Side-chain swaps in a minibinder against a bacterial CBM6 domain-containing protein

The starting design was a helical minibinder of 64 residues, modelled with its second and third helices lying against the strands of a bacterial CBM6 domain-containing protein. All structures, and all judgements of whether a swap helped, harmed or preserved binding, were computed rather than measured.

Target sequence: MPILSDFVVIQGDVNRRVGDGAILWEKNFPTGGHNGQYGILMLMIKGLTVAQKDVDVKINNKSVGKIFRYEGANANHWFTQIINIGPNILKNNGTNELQIEAVDYVGGGSDHFDDFYLRDVVCFFSQST

Starting binder sequence: DEEIMKEIKKQAKEAVEQVGEGEDGLSLKERRKLLLDLLLTQAKEDKNPYVLFQVIDFLKGEDQ

The predicted pose of the binder on its target:
């Protein structure tokens, strides 16, 4: 029997800014029938270039990976980034919380955080058959 | 590259057939179309779309 997969769109194609004035981006999302194994968080990211470190991503208050910085010459390009979600992170049946927090940039004056944009945030997870 | 995009499209069409019904009120057909459109849009906009094969492989059960 093939294992079915499911997905949930956490954020559609409308850009969301994370940074100054919007330091913490949080979204709840449901999972149902998940088998406790692995998942994938997929995001499109633009503009994360001058942060002091890569941006930590948490699901259910556990770090699951990072959104990586890239060179400033690519600041206006979208990149799909993939975070593999380990076992026993996503709820089998319940509401999960995704948290992404902006990171300070070096030498900030009135701007303390490197602004970046995200869109098309989708979680994929396996289901038991 | 056109060849990579053709392969992503082919494999994405196969992969979305592994998606079941969700809790979002959409029919199975609507959910599969939504996911396919999302993957193809991201492939077109992504400067390095090879990463999308990881999602495709997950959906097809090859990484489970």
């Amino acid at each position: 029997m093939p294992i079915l997969s499911d997905f949930v769109v956490i954020q559609g194609d409308v850009n969301r800014r994370v940074g100054d004035g919007a330091i913490l981006w949080e979204k709840n999302f449901p999972t149902g029938g998940h088998n406790g194994q692995y998942g994938i968080l997929m995001l499109m990211i633009k503009g994360l270039t001058v942060a002091q470190k890569d941006v930590d991503v948490k699901i259910n208050n556990k770090s699951v990976g990072k959104i990586f910085r890239y060179e400033g010459a690519n600041a206006n390009h979208w990149f799909t980034q993939i975070i593999n979600i380990g076992p026993n992170i996503l709820k089998n049946n319940g509401t999960n919380e995704l948290q992404i927090e902006a990171v300070d940039y070096v030498g900030g004056g009135s701007d303390h955080f490197d602004d970046f944009y995200l869109r098309d945030v989708v979680c994929f997870f396996s289901q038991s058959t | 590259d056109e060849e990579i995009m053709k392969e992503i499209k082919k494999q994405a069409k196969e992969a979305v057939e592994q998606v079941g019904e969700g809790e979002d009120g959409l029919s199975l057909k609507e959910r599969r179309k939504l996911l396919l459109d999302l993957l193809l849009t991201q492939a077109k906009e992504d400067k390095n779309p090879y990463v999308l094969f990881q999602v495709i492989d997950f959906l097809k059960g090859e990484d489970q």

Binder V19, R31, L34 and L35 gathered around target F7, and R31 formed a salt bridge with target D6. Binder L39 and Q42 covered target M42, binder D46 and V51 met target T80, and binder V55, F58 and L59 lay against target F124. Each round altered the parent sequence, meaning the best design up to that point.

In round 1, scoring of E23->F + L34->I placed its predicted binding far below that of the parent sequence. Binder E23 had only grazed target P30 and G32 from a loop, while L34 in helix 2 had rested on target F7. The variant could not be placed reliably, so its contacts offered no explanation, and neither swap could be blamed alone.

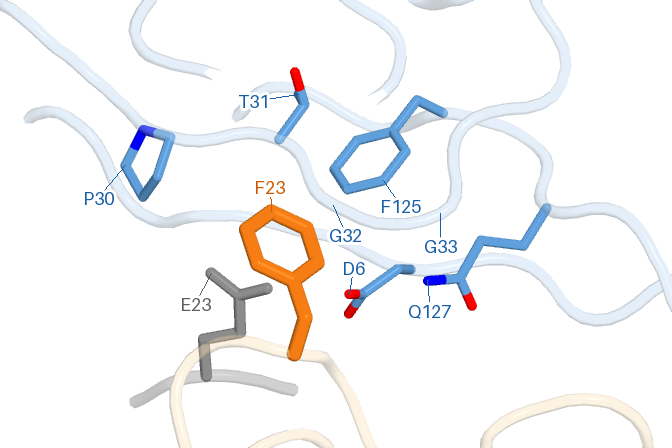
E23->F laid onto the earlier pose near target P30 and G32, with the old side chain gray, the new one orange and target residues blue. These views use one predicted model apiece and draw its polar contacts as dashes; the text follows the consensus of the predictions, so the two can differ.

In round 2, the modelled interface after R31->N + V51->T was plausibly as stable as before. Binder N31 still met target F7 but lost the hydrogen bond to its backbone and the salt bridge to target D6, which now had the like-charged binder E23 nearby. Threonine, similar in shape to valine, kept the contacts with target T80 and I82. The salt bridge appeared dispensable here.

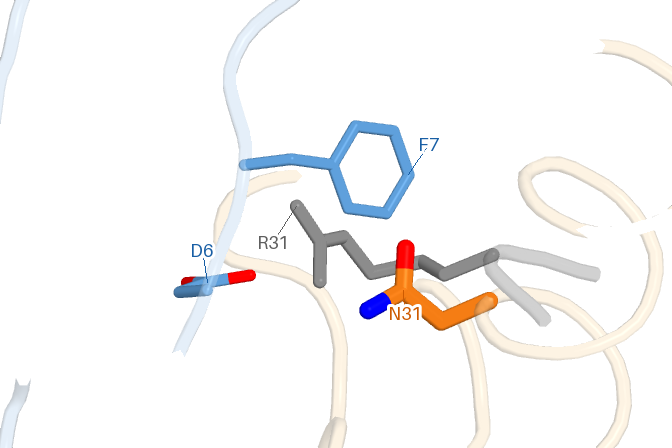
R31->N beside target D6 and F7.

The D46->S variant of round 3 was predicted to be a far stronger binder than the parent sequence and replaced it. Serine in this loop gave up aspartate's packing against target F79 and T80 but kept the hydrogen bonds to the T80 side chain and backbone. Binder Q42 and N48 also gained hydrogen bonds to that threonine. A small, neutral residue probably cost less to withdraw from water and let its neighbours approach.

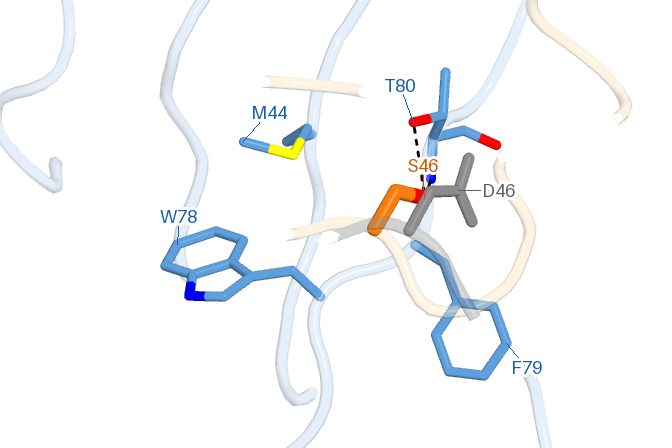
D46->S beside target M44, F79 and T80.

Variant V19->K + V55->L, scored in round 4, showed a large loss in predicted affinity. Binder V19 had touched target F7 and binder V55 had touched target F124, but no dependable arrangement emerged for the variant. Either a charge beside the first ring or extra bulk beside the second could have been responsible.

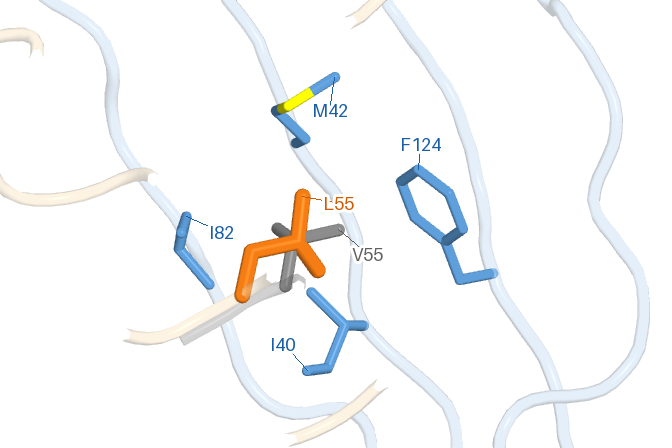
V55->L among target I40, M42, I82 and F124.

Carrying E23->T in round 5, the binder was essentially unchanged in predicted binding. Glutamate had skimmed target G32 and threonine skimmed target P30, while binder F58 lost contact with target S126. This loop side chain seemed to contribute little.

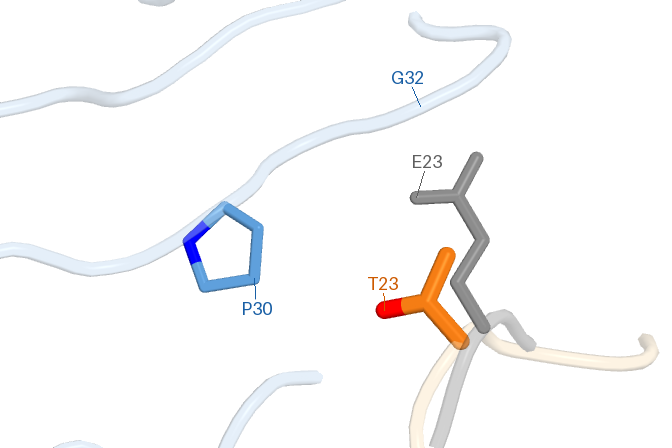
E23->T near target P30 and G32.

The E21->D + L35->D variant, modelled with the target in round 6, was seemingly a far weaker binder. Binder E21 had only brushed target D6 and Q127, whereas L35 in helix 2 had sat against target F7 and F124. The variant found no convincing placement. A carboxylate facing those aromatic rings was the likelier cause, although the swaps were not separated.

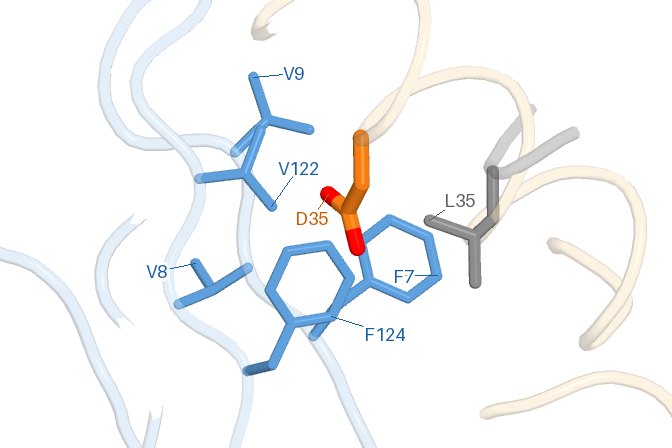
L35->D laid onto the earlier pose near target F7, V9, V122 and F124.

In round 7, scoring of Q18->S placed it about level with the parent sequence in predicted binding. Q18, in binder helix 1, had made a main-chain hydrogen bond with target S5, whereas serine lay only loosely along target I3, L4 and S5. Losing that bond apparently cost little.

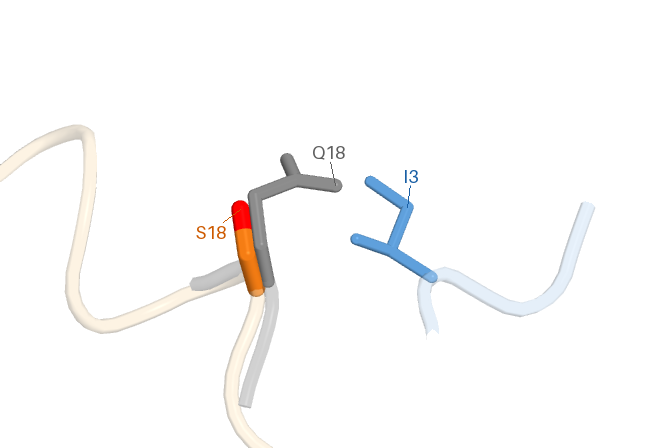
Q18->S near target I3.

In round 8, the computed interface after Q18->L + L34->V was plausibly as stable as before. Binder L18 likewise lacked the bond to target S5 and made only glancing contact there and at target L4. Binder V34 still reached target F7, suggesting that a shorter hydrophobic side chain sufficed.

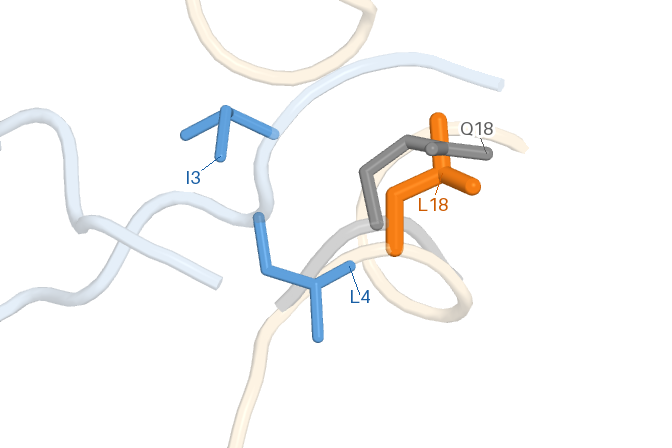
Q18->L near target I3 and L4.

The R31->H + V55->F variant of round 9 was predicted to bind far more weakly than the parent sequence. Binder R31 had engaged target D6 and F7, and binder V55 had met target F124, but the new complex was too uncertain to interpret. Because arginine had been replaceable in round 2, crowding by the large ring at binder position 55 was the more plausible cause.

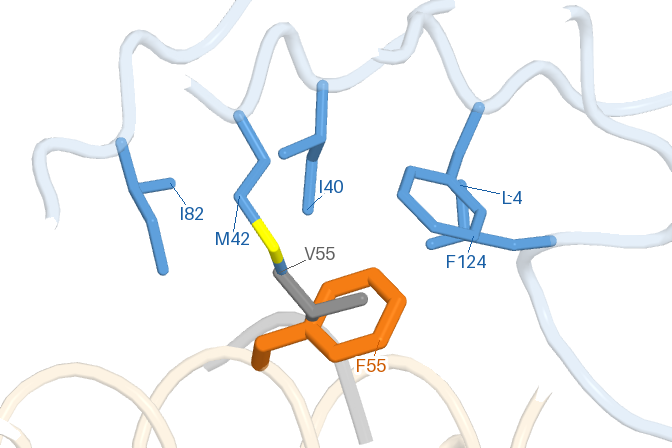
V55->F among target I40, M42, I82 and F124.

Variant R31->K + Q42->F, scored in round 10, showed no appreciable change in predicted affinity. Binder K31 kept the salt bridge to target D6 and the contact with target F7, though not the backbone hydrogen bond. Binder F42 traded glutamine's hydrogen bonds for broader packing across target M42, L43, M44, T80 and D120, and binder S46 lost its bond to the target T80 backbone. Added packing may have offset the polar losses.

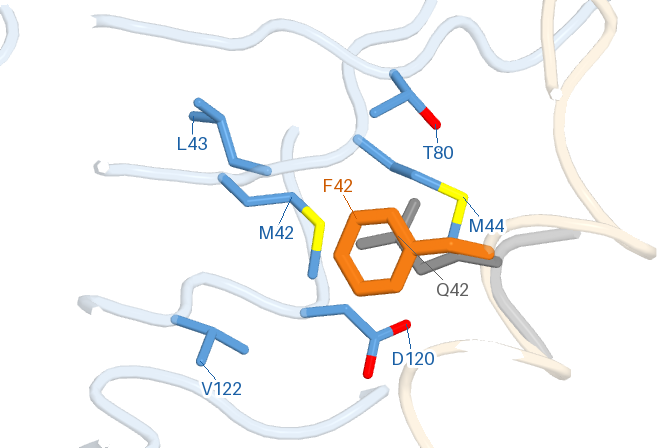
Q42->F against target M42, M44, T80 and D120.

Carrying Q18->H + R31->K in round 11, the binder was improved in predicted binding and became the parent sequence. Histidine preserved the main-chain bond to target S5, and lysine again engaged target D6 and F7. In the binder loop between them, E21 gained a backbone hydrogen bond to target Q127 and E23 settled against target G32, although D24 approached the like-charged target D6. Better seating of this loop may have produced the gain, which could not be assigned to either swap.

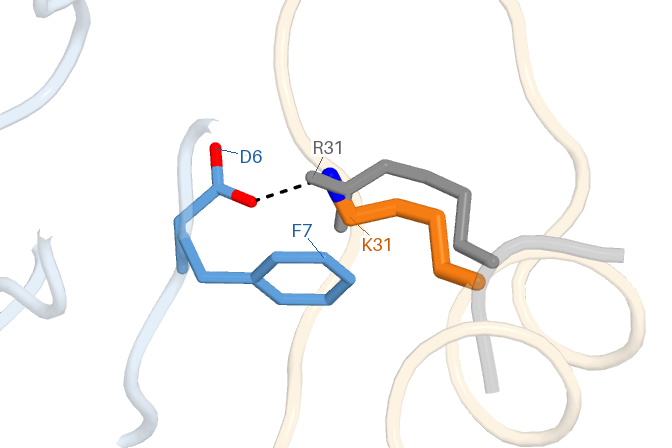
R31->K beside target D6 and F7.

The G20->N + L39->H variant, modelled in round 12, was seemingly a far weaker binder. Binder N20 kept the main-chain bond to target S5 and added contacts with target L4 and Q127, but the newly acquired contacts of binder E21 and E23 disappeared. Binder H39 made no lasting contact where leucine had covered target M42. Both the disturbed loop and the lost hydrophobic packing could have contributed.

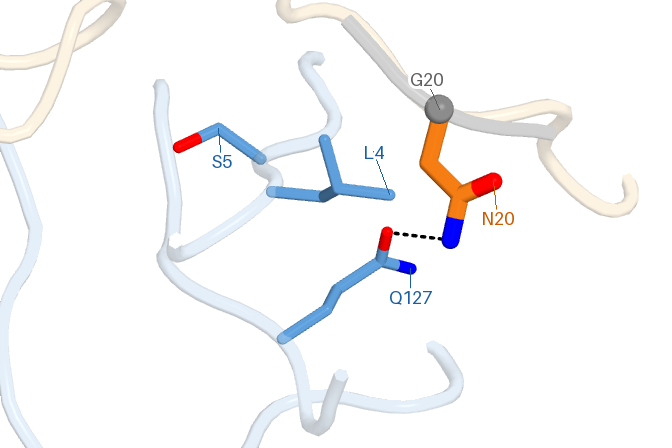
G20->N beside target L4, S5 and Q127.

In round 13, the modelled interface after Q42->K was plausibly less stable. Lysine still lay along target M42 and M44 and bonded to the target D120 backbone, but the hydrogen bond to target T80 was lost and binder E45 came near the like-charged D120. Phenylalanine had been tolerated without the T80 bond, so a charge beside the methionines was the more likely problem.

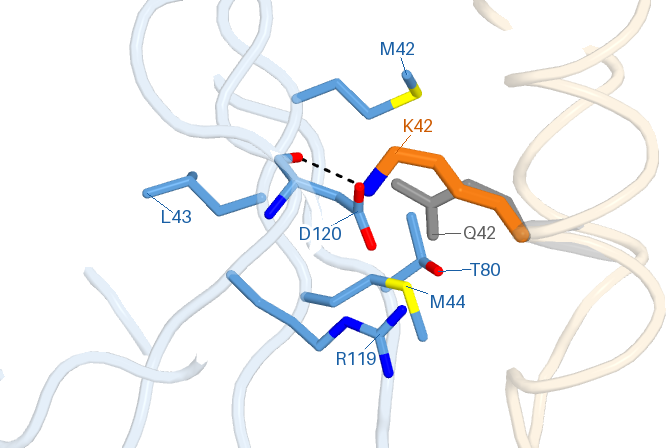
Q42->K against target M42, M44, T80 and D120.

The H18->F + L35->A variant of round 14 was predicted to be a stronger binder and was adopted as the parent sequence. Binder F18 kept the bond to target S5 and added contact with target P2, a proline being a good partner for an aromatic ring. Binder A35 still touched target F7 but no longer F124. Binder L38 now reached target F7 and V9, and binder E45 reached target M44. Alanine may have let helix 2 settle closer, but its effect was not separated from that of the ring.

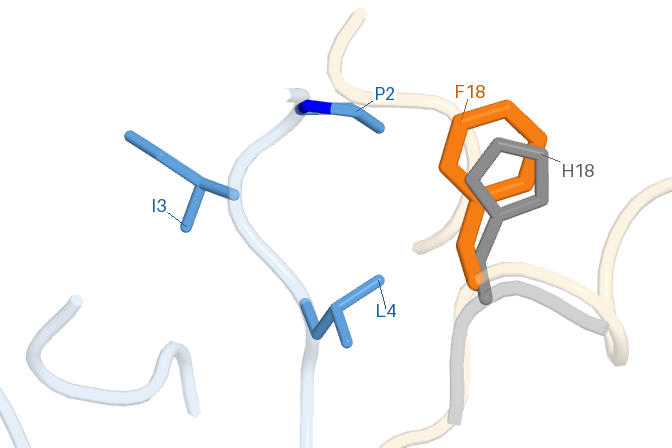
H18->F beside target P2, I3 and L4.

Variant V51->S + F58->A, scored in round 15, showed a large loss in predicted affinity. Binder F58 had spanned target Y38, G39, I40, F124 and F125, whereas alanine met only target L4. Binder S51 kept target T80 but lost I82. The salt bridge from binder E45 to target R119 and the backbone bonds of binder F18 and E21 also vanished, suggesting that stripping hydrophobic bulk from helix 3 unsettled the wider interface.

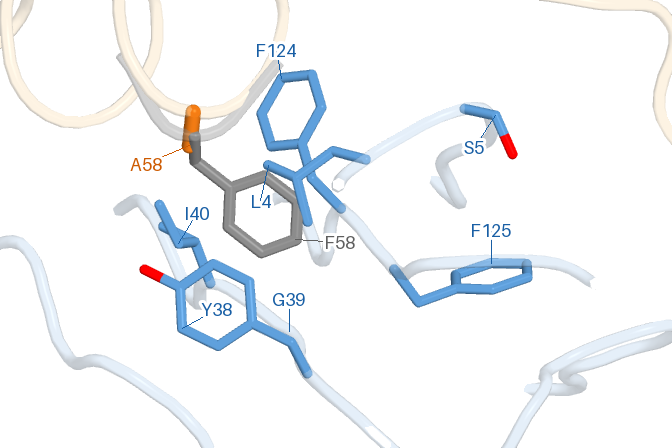
F58->A with target L4, Y38, I40, F124 and F125.

Carrying A35->I + V55->I in round 16, the binder was impaired in predicted binding. Both isoleucines added contacts, I35 with target F124 and I55 with target I82. However, binder K31 lost a hydrogen bond to the target F7 backbone, binder L38 left that residue, and binder E45 left target M44. The larger side chains may have propped helix 2 away from the surface.

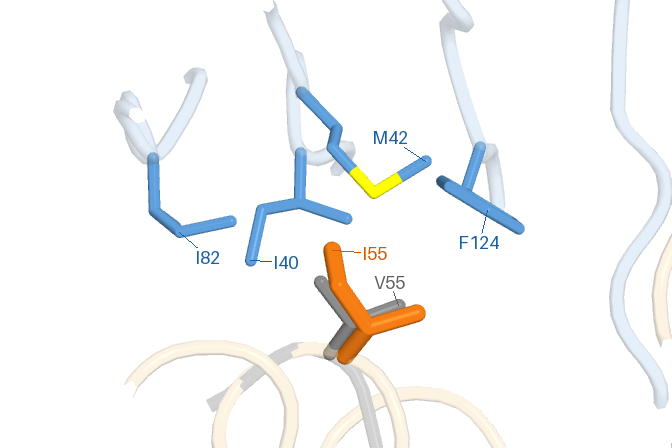
V55->I among target I40, M42, I82 and F124.

In round 17, scoring of E23->T + Q42->F placed its expected binding about level with that of the parent sequence. Threonine preserved the contact with target G32, and phenylalanine again exchanged hydrogen bonds to target T80 and D120 for wider packing. Binder S46 gained target M44, while binder L38 and L52 lost target V9 and M42, respectively. The changes appeared to cancel.

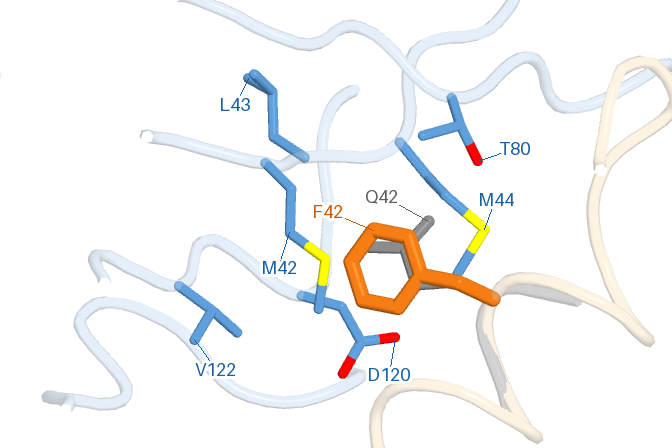
Q42->F against target M42, L43, M44 and T80.

The E21->N + N48->T variant, modelled in round 18, was seemingly a weaker binder. Binder N21 lost the backbone hydrogen bond to target Q127. Binder T48 still met target F79 and bonded to the target T80 backbone but no longer nestled against T80, and binder K31 lost its bond to target F7. Small losses in either loop could have accounted for the result.

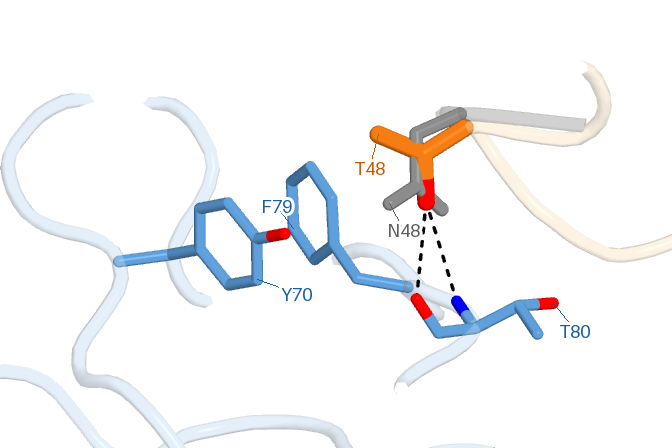
N48->T beside target Y70, F79 and T80.

The best design overall came from round 14 and differed from the start by Q18->F + R31->K + L35->A + D46->S. Its interface was modelled with confidence, and its predicted binding was far better than that of the starting design.

Final binder sequence: DEEIMKEIKKQAKEAVEFVGEGEDGLSLKEKRKLALDLLLTQAKESKNPYVLFQVIDFLKGEDQ

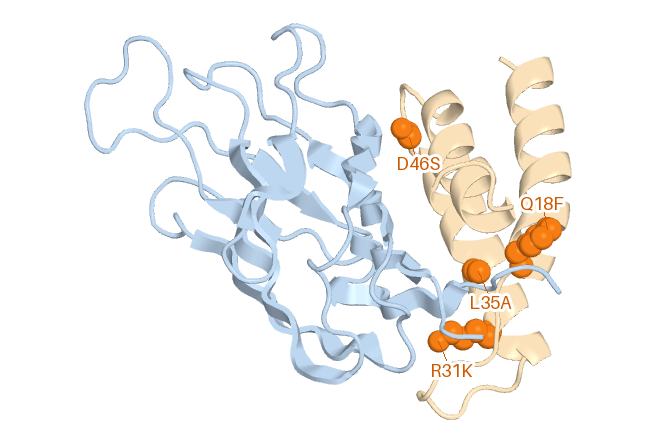
The final complex, with the target pale blue, the binder pale orange and side chains that differ from the start as orange spheres.

The predictions favored a binder that covered target F7, M42, I82 and F124 with hydrophobic side chains of the right size. On the binder, that meant V19, L34, L38, L39, V51 and L59, a large aromatic at 58, a small side chain at 35 and valine at 55, with a ring at 18 to reach target P2. Where tested, these preferences rested mostly on paired swaps. The clearest single preference was for a small, neutral hydrogen-bonding residue at binder position 46, working with binder Q42 and N48 around target T80. Binder position 31 accepted arginine, lysine or asparagine, and position 42 accepted glutamine or phenylalanine. The predictions argued against lysine at binder position 42 and, less directly, against charge at 19 or 35, anything larger than valine at 55, loss of hydrophobic contact at 39, 51 or 58, and disturbance of the loop contacts with target Q127 and T80.